The target was large ribosomal subunit protein uL13, a component of the ribosome. Its binding site combined exposed strands and loops with a helical face, where aromatic side chains lay among lysines, arginines and glutamates.

Target sequence: MAFNNQIEKKWYLIDAKDLVLGRMSTEIAKIITGKNKSSYTPHEDHGDYVIVINANKIYLSGNKLEQKKYYNHSGYPGGLRERKASEMKAKYPEEMVYRAVWGMVPHNKLGRKQIKKLFIYRDDKHPHQAQNPEKLEINLKKNN

The starting design, a 93-residue minibinder: MEEYLRLLEENGLDVLFDEDATEEDIERLVEAYEIVKALKDEPPETMAEVLRDEDFHVIESSDGGLRVFPDGDDMPAMIAFSAEVIERIRQEQ

Folding the sequences together gives this model.
Amino acid sequence: MAFNNQIEKKWYLIDAKDLVLGRMSTEIAKIITGKNKSSYTPHEDHGDYVIVINANKIYLSGNKLEQKKYYNHSGYPGGLRERKASEMKAKYPEEMVYRAVWGMVPHNKLGRKQIKKLFIYRDDKHPHQAQNPEKLEINLKKNN
Amino acid sequence: MEEYLRLLEENGLDVLFDEDATEEDIERLVEAYEIVKALKDEPPETMAEVLRDEDFHVIESSDGGLRVFPDGDDMPAMIAFSAEVIERIRQEQ
């Protein structure tokens, strides 16, 4: 039996609560690029869709965030303000997930299409229930 | 570079960047703002599609806000358009 069957794209749901950002991002990248499939080819888009919820509750090691400095501007000359890691997680958790996954996807035309299959939400609500997403339960937590 | 940052902040746009951001990255954020203004009569979903075609990465918020990054390997800069800011832009002449 050949493995080259036509497979419709699936939707997966990952609850980010207490998951390690790097480990979760690696798994997301495999899913959206299709590298987790036996039918994978590097020039075709066989990846599936991923919904991430509770991005505001992701586990972030202090080492990575403490080494990266972020800034915003106050509207006055010389008004640069450094942002704390806790403020970043509270205000922009979706950005953190997105950038982490993007770093693991090839930065080419195909990869830019594949990243569009990633949907990130800060709380437990998302608008994709009609897609009947399958909850993905894998061991991505800190203690493993 | 500071002049562009002040312009964006004065218009209610939240800008985030790290130590690796260049003046070109900040200029791209101004371009994103100009694109959103040009598309003020379109839904946020259409704004996102056009921005992506202009080599931006876009995260769409469930309330209609957008977070926009110039394309690149590290993407050190981002501009945030809250739903309230987008609505204000729609009502400008």

All structures and binding outcomes described here were computed, and none was measured. Each design was made from the best design so far, and substitutions were carried forward only if they improved predicted binding.

The first design carried F69Y in the binder's third strand, where Phe69 rested against target Glu95 and Arg99. When it was introduced, the predicted verdict for binding was severe impairment. The binder could no longer be placed reliably, perhaps because the site had no room or partner for the added hydroxyl.

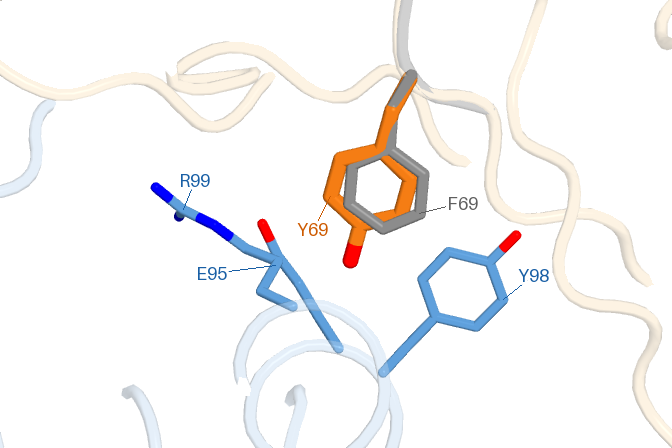
F69Y overlaid on the earlier pose, with the old side chain gray, the new one orange, and target Glu95, Tyr98 and Arg99 blue. Throughout, dashed lines are the polar contacts of just the one model drawn; the text counts only contacts that most of the models share.

D20L+D73E changed two binder loop residues: Asp20, salt-bridged to target Lys68, and Asp73, which touched and hydrogen-bonded to target His107. In the starting design, the pair seemed highly unfavorable to predicted binding. No dependable complex emerged. Leucine cannot form a salt bridge, and the longer glutamate may have overshot the histidine, but the two effects could not be separated.

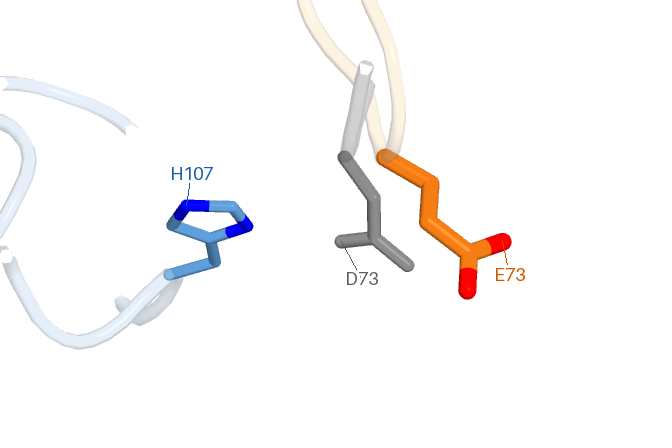
D73E superimposed on the earlier pose beside target His107.

S61L altered the binder's second strand, where Ser61 had no consistent contact with the target. In simulations of the complex, this variant was predicted to bind more favorably than the starting design, and it became the best design so far. Leu61 lay against target Glu94. Glutamate has hydrocarbon beneath its charged tip, and leucine probably reached a surface that serine could not.

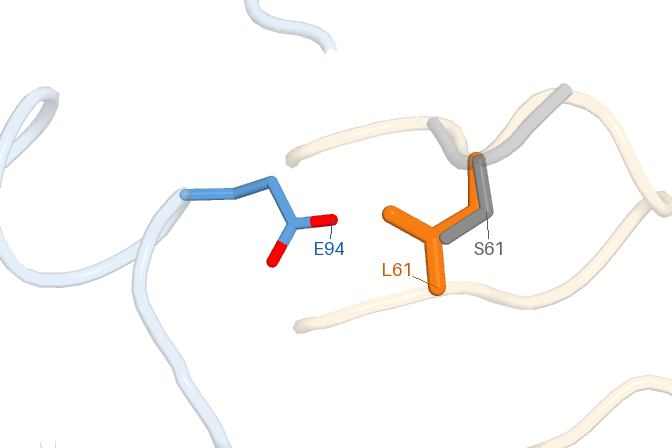
S61L next to target Glu94.

L61N then exchanged that leucine, the neighbor of target Glu94, for asparagine. This variant was predicted to bind far less tightly than the best design so far, and its placement was uncertain. Since asparagine is roughly as long as leucine but polar, the position appeared to need hydrophobic character as well as reach.

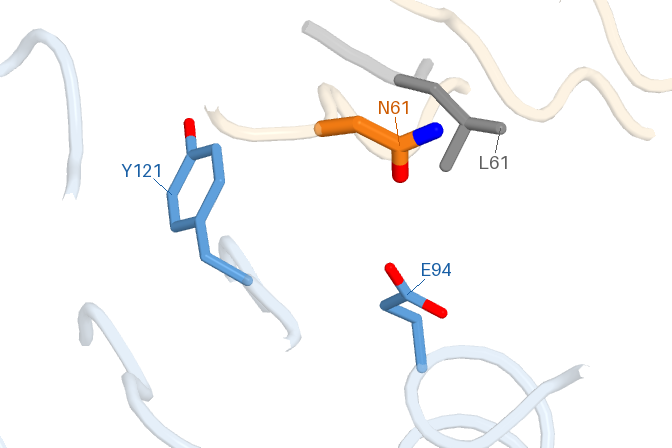
L61N with target Glu94 and Tyr121.

F17D lay in the binder's first strand, where Phe17 shared a backbone hydrogen bond with target Tyr71 and nestled against both Tyr71 and Leu80. Relative to the best design so far, it seemed to strongly disfavor modelled complex formation. No reliable arrangement was found, plausibly because a short, charged side chain suited this hydrophobic patch poorly.

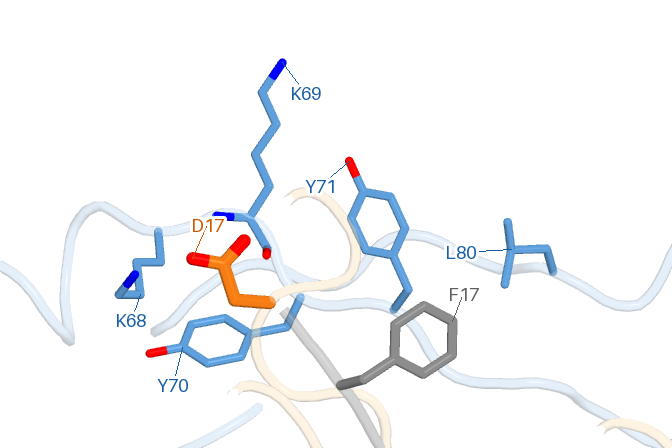
F17D overlaid on the earlier pose near target Tyr70, Tyr71 and Leu80.

F17L replaced the same ring on target Tyr71 and Leu80 with an aliphatic side chain. With this substitution, the computed verdict was impaired binding. Leu17 kept the backbone hydrogen bond but lost both side-chain contacts, and among other shifts, binder Asp20 lost its salt bridge to target Lys68. Hydrophobicity alone apparently could not replace a broad, flat ring.

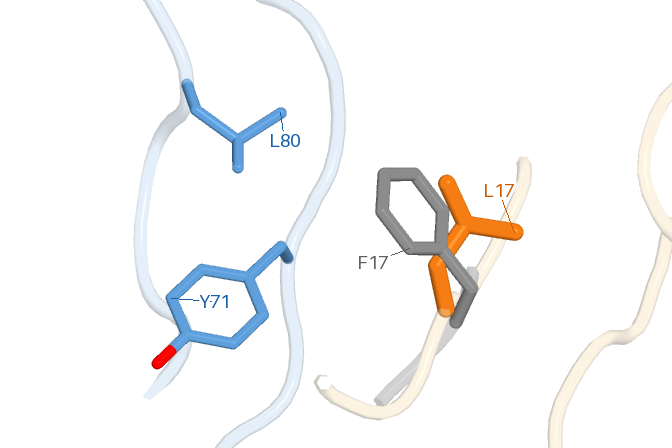
F17L beside target Tyr71 and Leu80.

L16M changed the adjacent binder residue, Leu16, which touched target Met88 and Tyr92. Placed in the best design so far, it seemed favorable to predicted binding and was carried forward with S61L. Met16 kept both partners, while binder Asp74 gained a salt bridge to target Lys64. Flexible methionine may have fitted the patch more comfortably, though the unchanged partners left the reason unclear.

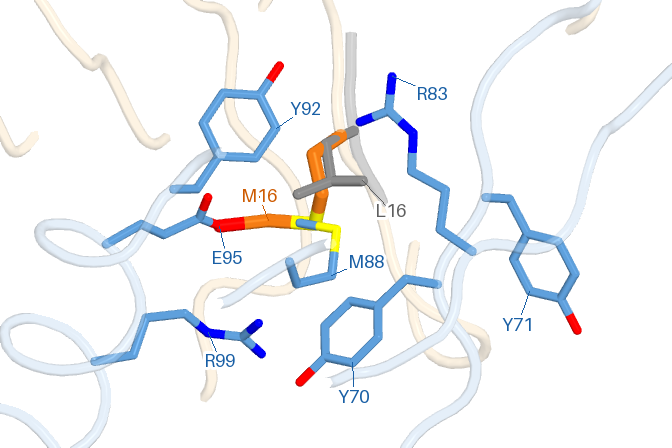
L16M among target Tyr70, Arg83, Met88 and Tyr92.

F17L was next tried alongside Met16, again removing the ring that lay on target Tyr71 and Leu80. In simulations, the variant was predicted to bind much less favorably than the best design so far. This time it had no trustworthy position on the target, strengthening the inference that the aromatic ring helped anchor the first strand.

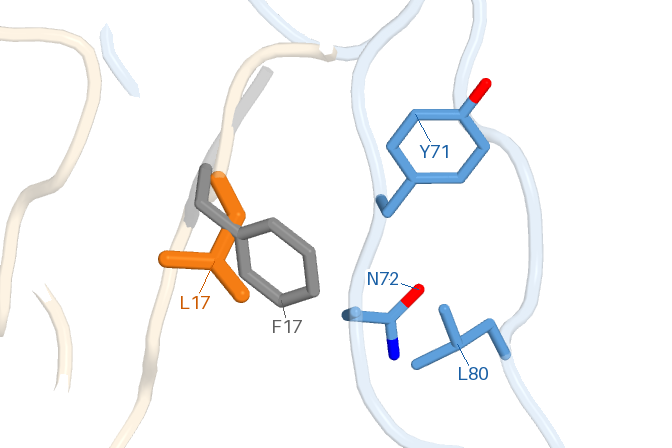
F17L superimposed on the earlier pose with target Tyr71, Asn72 and Leu80.

R67I affected the binder's third strand, where Arg67 leaned on target Tyr92 but also sat near the positive charge of target Arg122. The variant was expected to bind about as tightly as the best design so far, and was not kept. Ile67 still touched Tyr92 without the charge repulsion. Losses elsewhere may have offset that relief, including binder Asp18's salt bridge to target Arg99 and binder Glu19's backbone hydrogen bond to target Lys69.

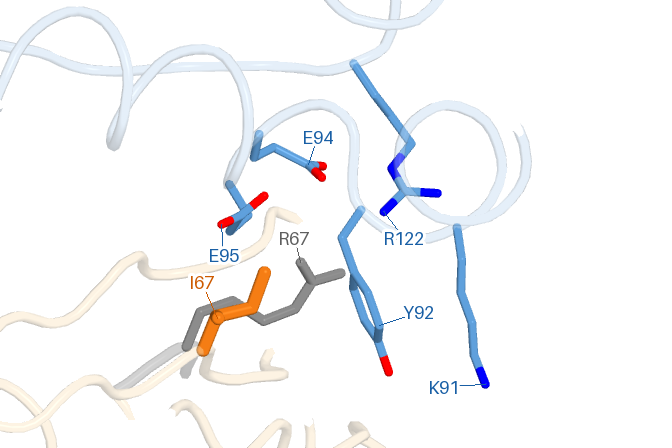
R67I near target Tyr92, Glu94 and Arg122.

L5Q+L61H replaced two binder leucines: Leu5 in the first helix, against target His73, and Leu61, against target Glu94. Compared with the best design so far, the pair seemed to sharply disfavor complex formation in the model. Gln5 made no lasting contact, and His61 only grazed target Glu94, Glu95 and Arg122. Both polar replacements gave up packing, so either could have been responsible.

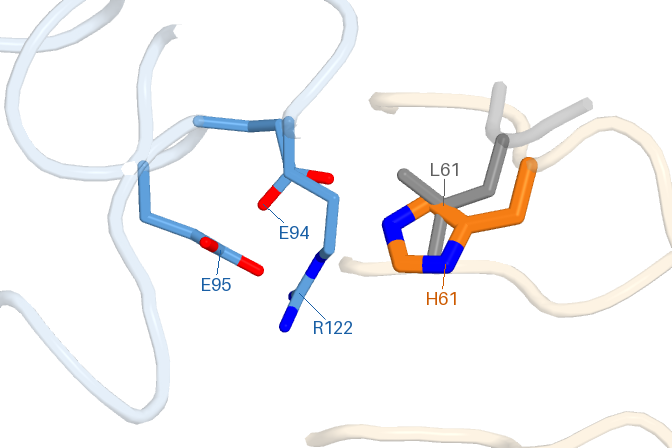
L61H with target Glu94, Glu95 and Arg122.

M16V shortened the binder side chain resting on target Met88 and Tyr92. When it was introduced, the predicted verdict was essentially no change, so methionine stayed. Val16 retained both partners and also touched target Tyr70, while binder Asp74 lost its salt bridge to target Lys64. The patch seemed to accept several hydrophobic shapes, and valine's preference for strands may have compensated for its size.

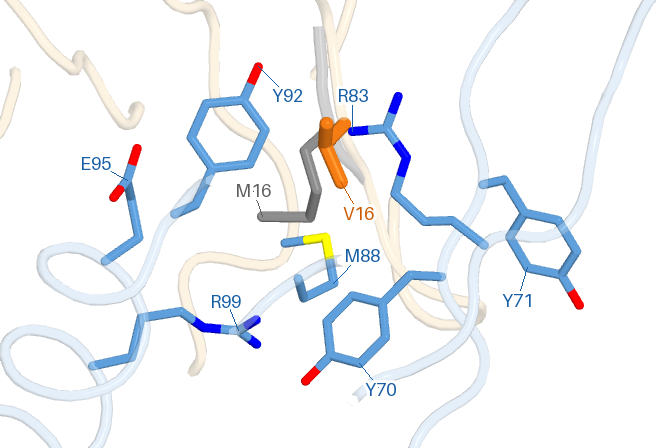
M16V among target Tyr70, Met88 and Tyr92.

E9L lay in the binder's first helix, where Glu9 touched target Ser74 and hydrogen-bonded to target His73 and the backbone of Gly75. In the best design so far, it appeared very unfavorable to computed binding. The complex could not be modelled with confidence. Leucine's side chain cannot accept hydrogen bonds, which probably left this polar stretch of the target poorly matched.

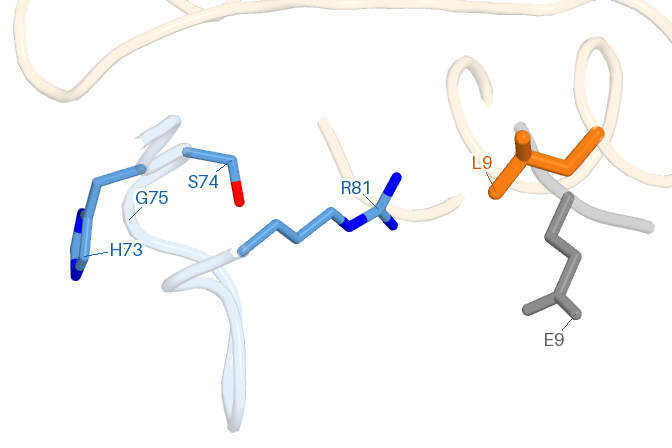
E9L beside target His73, Ser74, Gly75 and Arg81.

R52H changed the binder's third helix, where Arg52 lay against target Lys116. In the simulated complex, this variant was predicted to bind far less favorably than the best design so far. His52 still touched Lys116, so the contacts did not explain the drop.

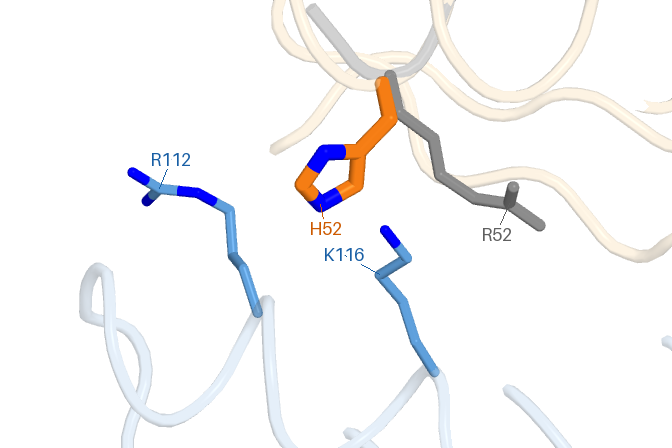
R52H near target Arg112 and Lys116.

D73T+D74W altered neighboring binder loop residues. Asp73 hydrogen-bonded to target His107, while Asp74 made a salt bridge to target Lys64 and a backbone hydrogen bond to target Arg99. The variant was expected to bind much less tightly than the best design so far, with no convincing placement. Losing two negative charges beside a basic surface, or crowding it with tryptophan, might have been the cause, but neither substitution was tested alone.

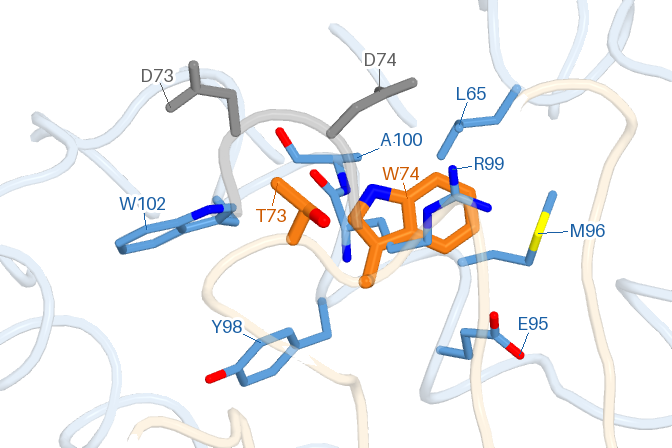
D73T+D74W overlaid on the earlier pose near target Tyr98, Arg99 and Trp102.

L5I+R67I put isoleucine in place of binder Leu5, on target His73, and binder Arg67, on target Tyr92 and near Arg122. Relative to the best design so far, the pair seemed to favor predicted complex formation, and both were carried forward. Each isoleucine kept its packing partner, and binder Glu2, Asp14 and Phe17 gained contacts with target His73, Tyr92 and Asn72, respectively, although the losses seen with R67I recurred. Because R67I alone had been neutral, the gain likely required L5I, whose different branching may have reseated the helix. Whether it also required R67I remained unknown.

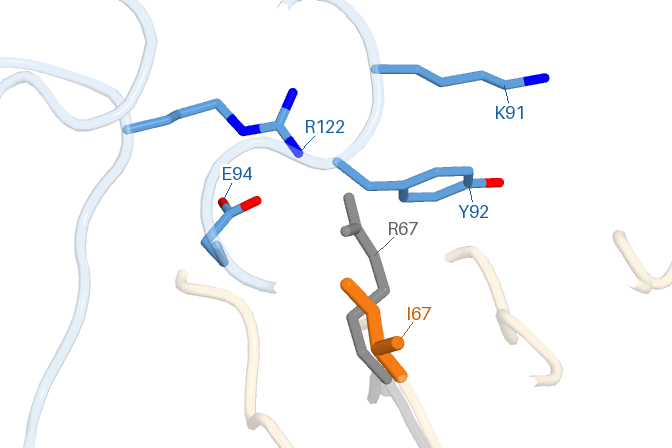
R67I with target Lys91, Tyr92, Glu94 and Arg122.

D14V+M16D rearranged the chemistry of the binder's first strand. Asp14 formed salt bridges with target Arg83 and Lys91 and a hydrogen bond with target Tyr92, while Met16 touched target Tyr70, Arg83, Met88 and Tyr92. With both introduced, the computed verdict for binding was heavy impairment. No credible bound arrangement remained. The pair removed a well-matched charge and put one on a largely hydrophobic patch, and either change could have been costly.

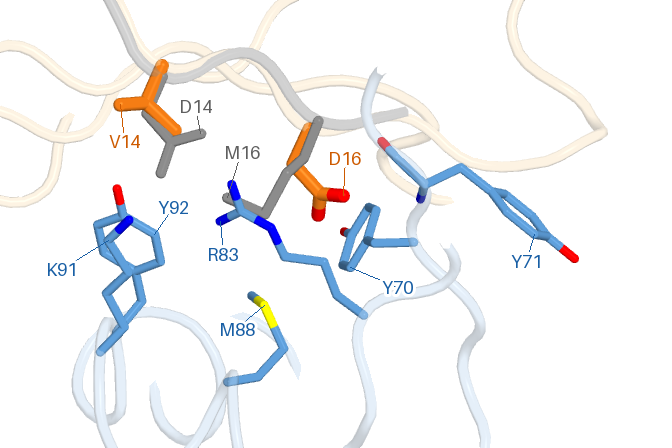
D14V+M16D superimposed on the earlier pose among target Arg83, Met88, Lys91 and Tyr92.

P76D replaced a binder loop proline that only brushed target Tyr70. Placed in the best design so far, it seemed strongly unfavorable to predicted binding. Asp76 found no stable partner. Despite some new contacts elsewhere, binder Gly72 and Met75 lost their backbone hydrogen bonds to target Trp102 and Tyr70, respectively. Proline's rigidity had probably held the loop in shape for its neighbors.

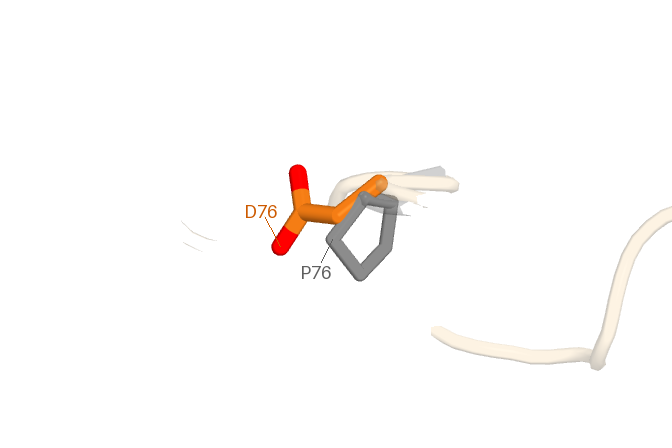
P76D, with no target residue near enough to be drawn.

The best design overall was L5I+L16M+S61L+R67I, which had a confidently modelled interface and was predicted to bind far better than the starting design.

Its sequence: MEEYIRLLEENGLDVMFDEDATEEDIERLVEAYEIVKALKDEPPETMAEVLRDEDFHVIELSDGGLIVFPDGDDMPAMIAFSAEVIERIRQEQ

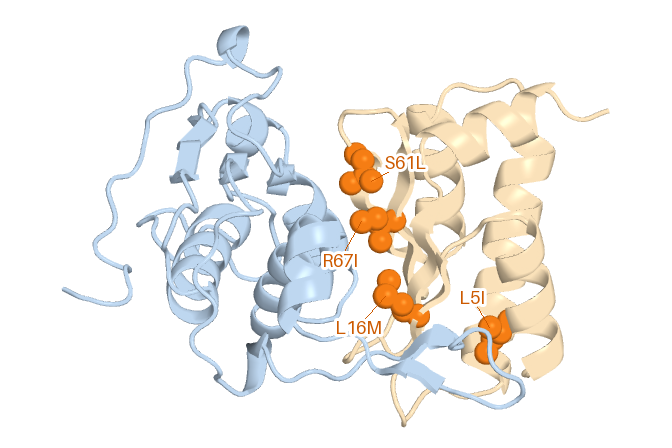
The whole final complex, with the target pale blue, the binder pale orange and the side chains that differ from the start as orange spheres.

The predictions favored a binder whose first strand carried an acid at position 14 for target Arg83 and Lys91, a hydrophobic methionine or valine at 16 for target Met88 and Tyr92, and an aromatic ring at 17 for target Tyr71 and Leu80. On the helical face, they favored leucine at binder position 61 against target Glu94 and phenylalanine at 69 against target Glu95 and Tyr98. Binder His57, Ile59, Met75 and Met78 also covered this face but were never varied. Isoleucine at binder position 5, against target His73, was favored together with isoleucine at 67.

Around that core, the models preferred keeping binder Glu9, Arg52 and Pro76. They also supported the loop aspartates at 20, 73 and 74, although these were changed only in pairs. The substitutions to avoid, by these predictions, were those that put polar or charged groups at hydrophobic contacts, removed the ring at 17, added a hydroxyl at 69, stripped acids from their partners, or replaced the proline in the binding loop.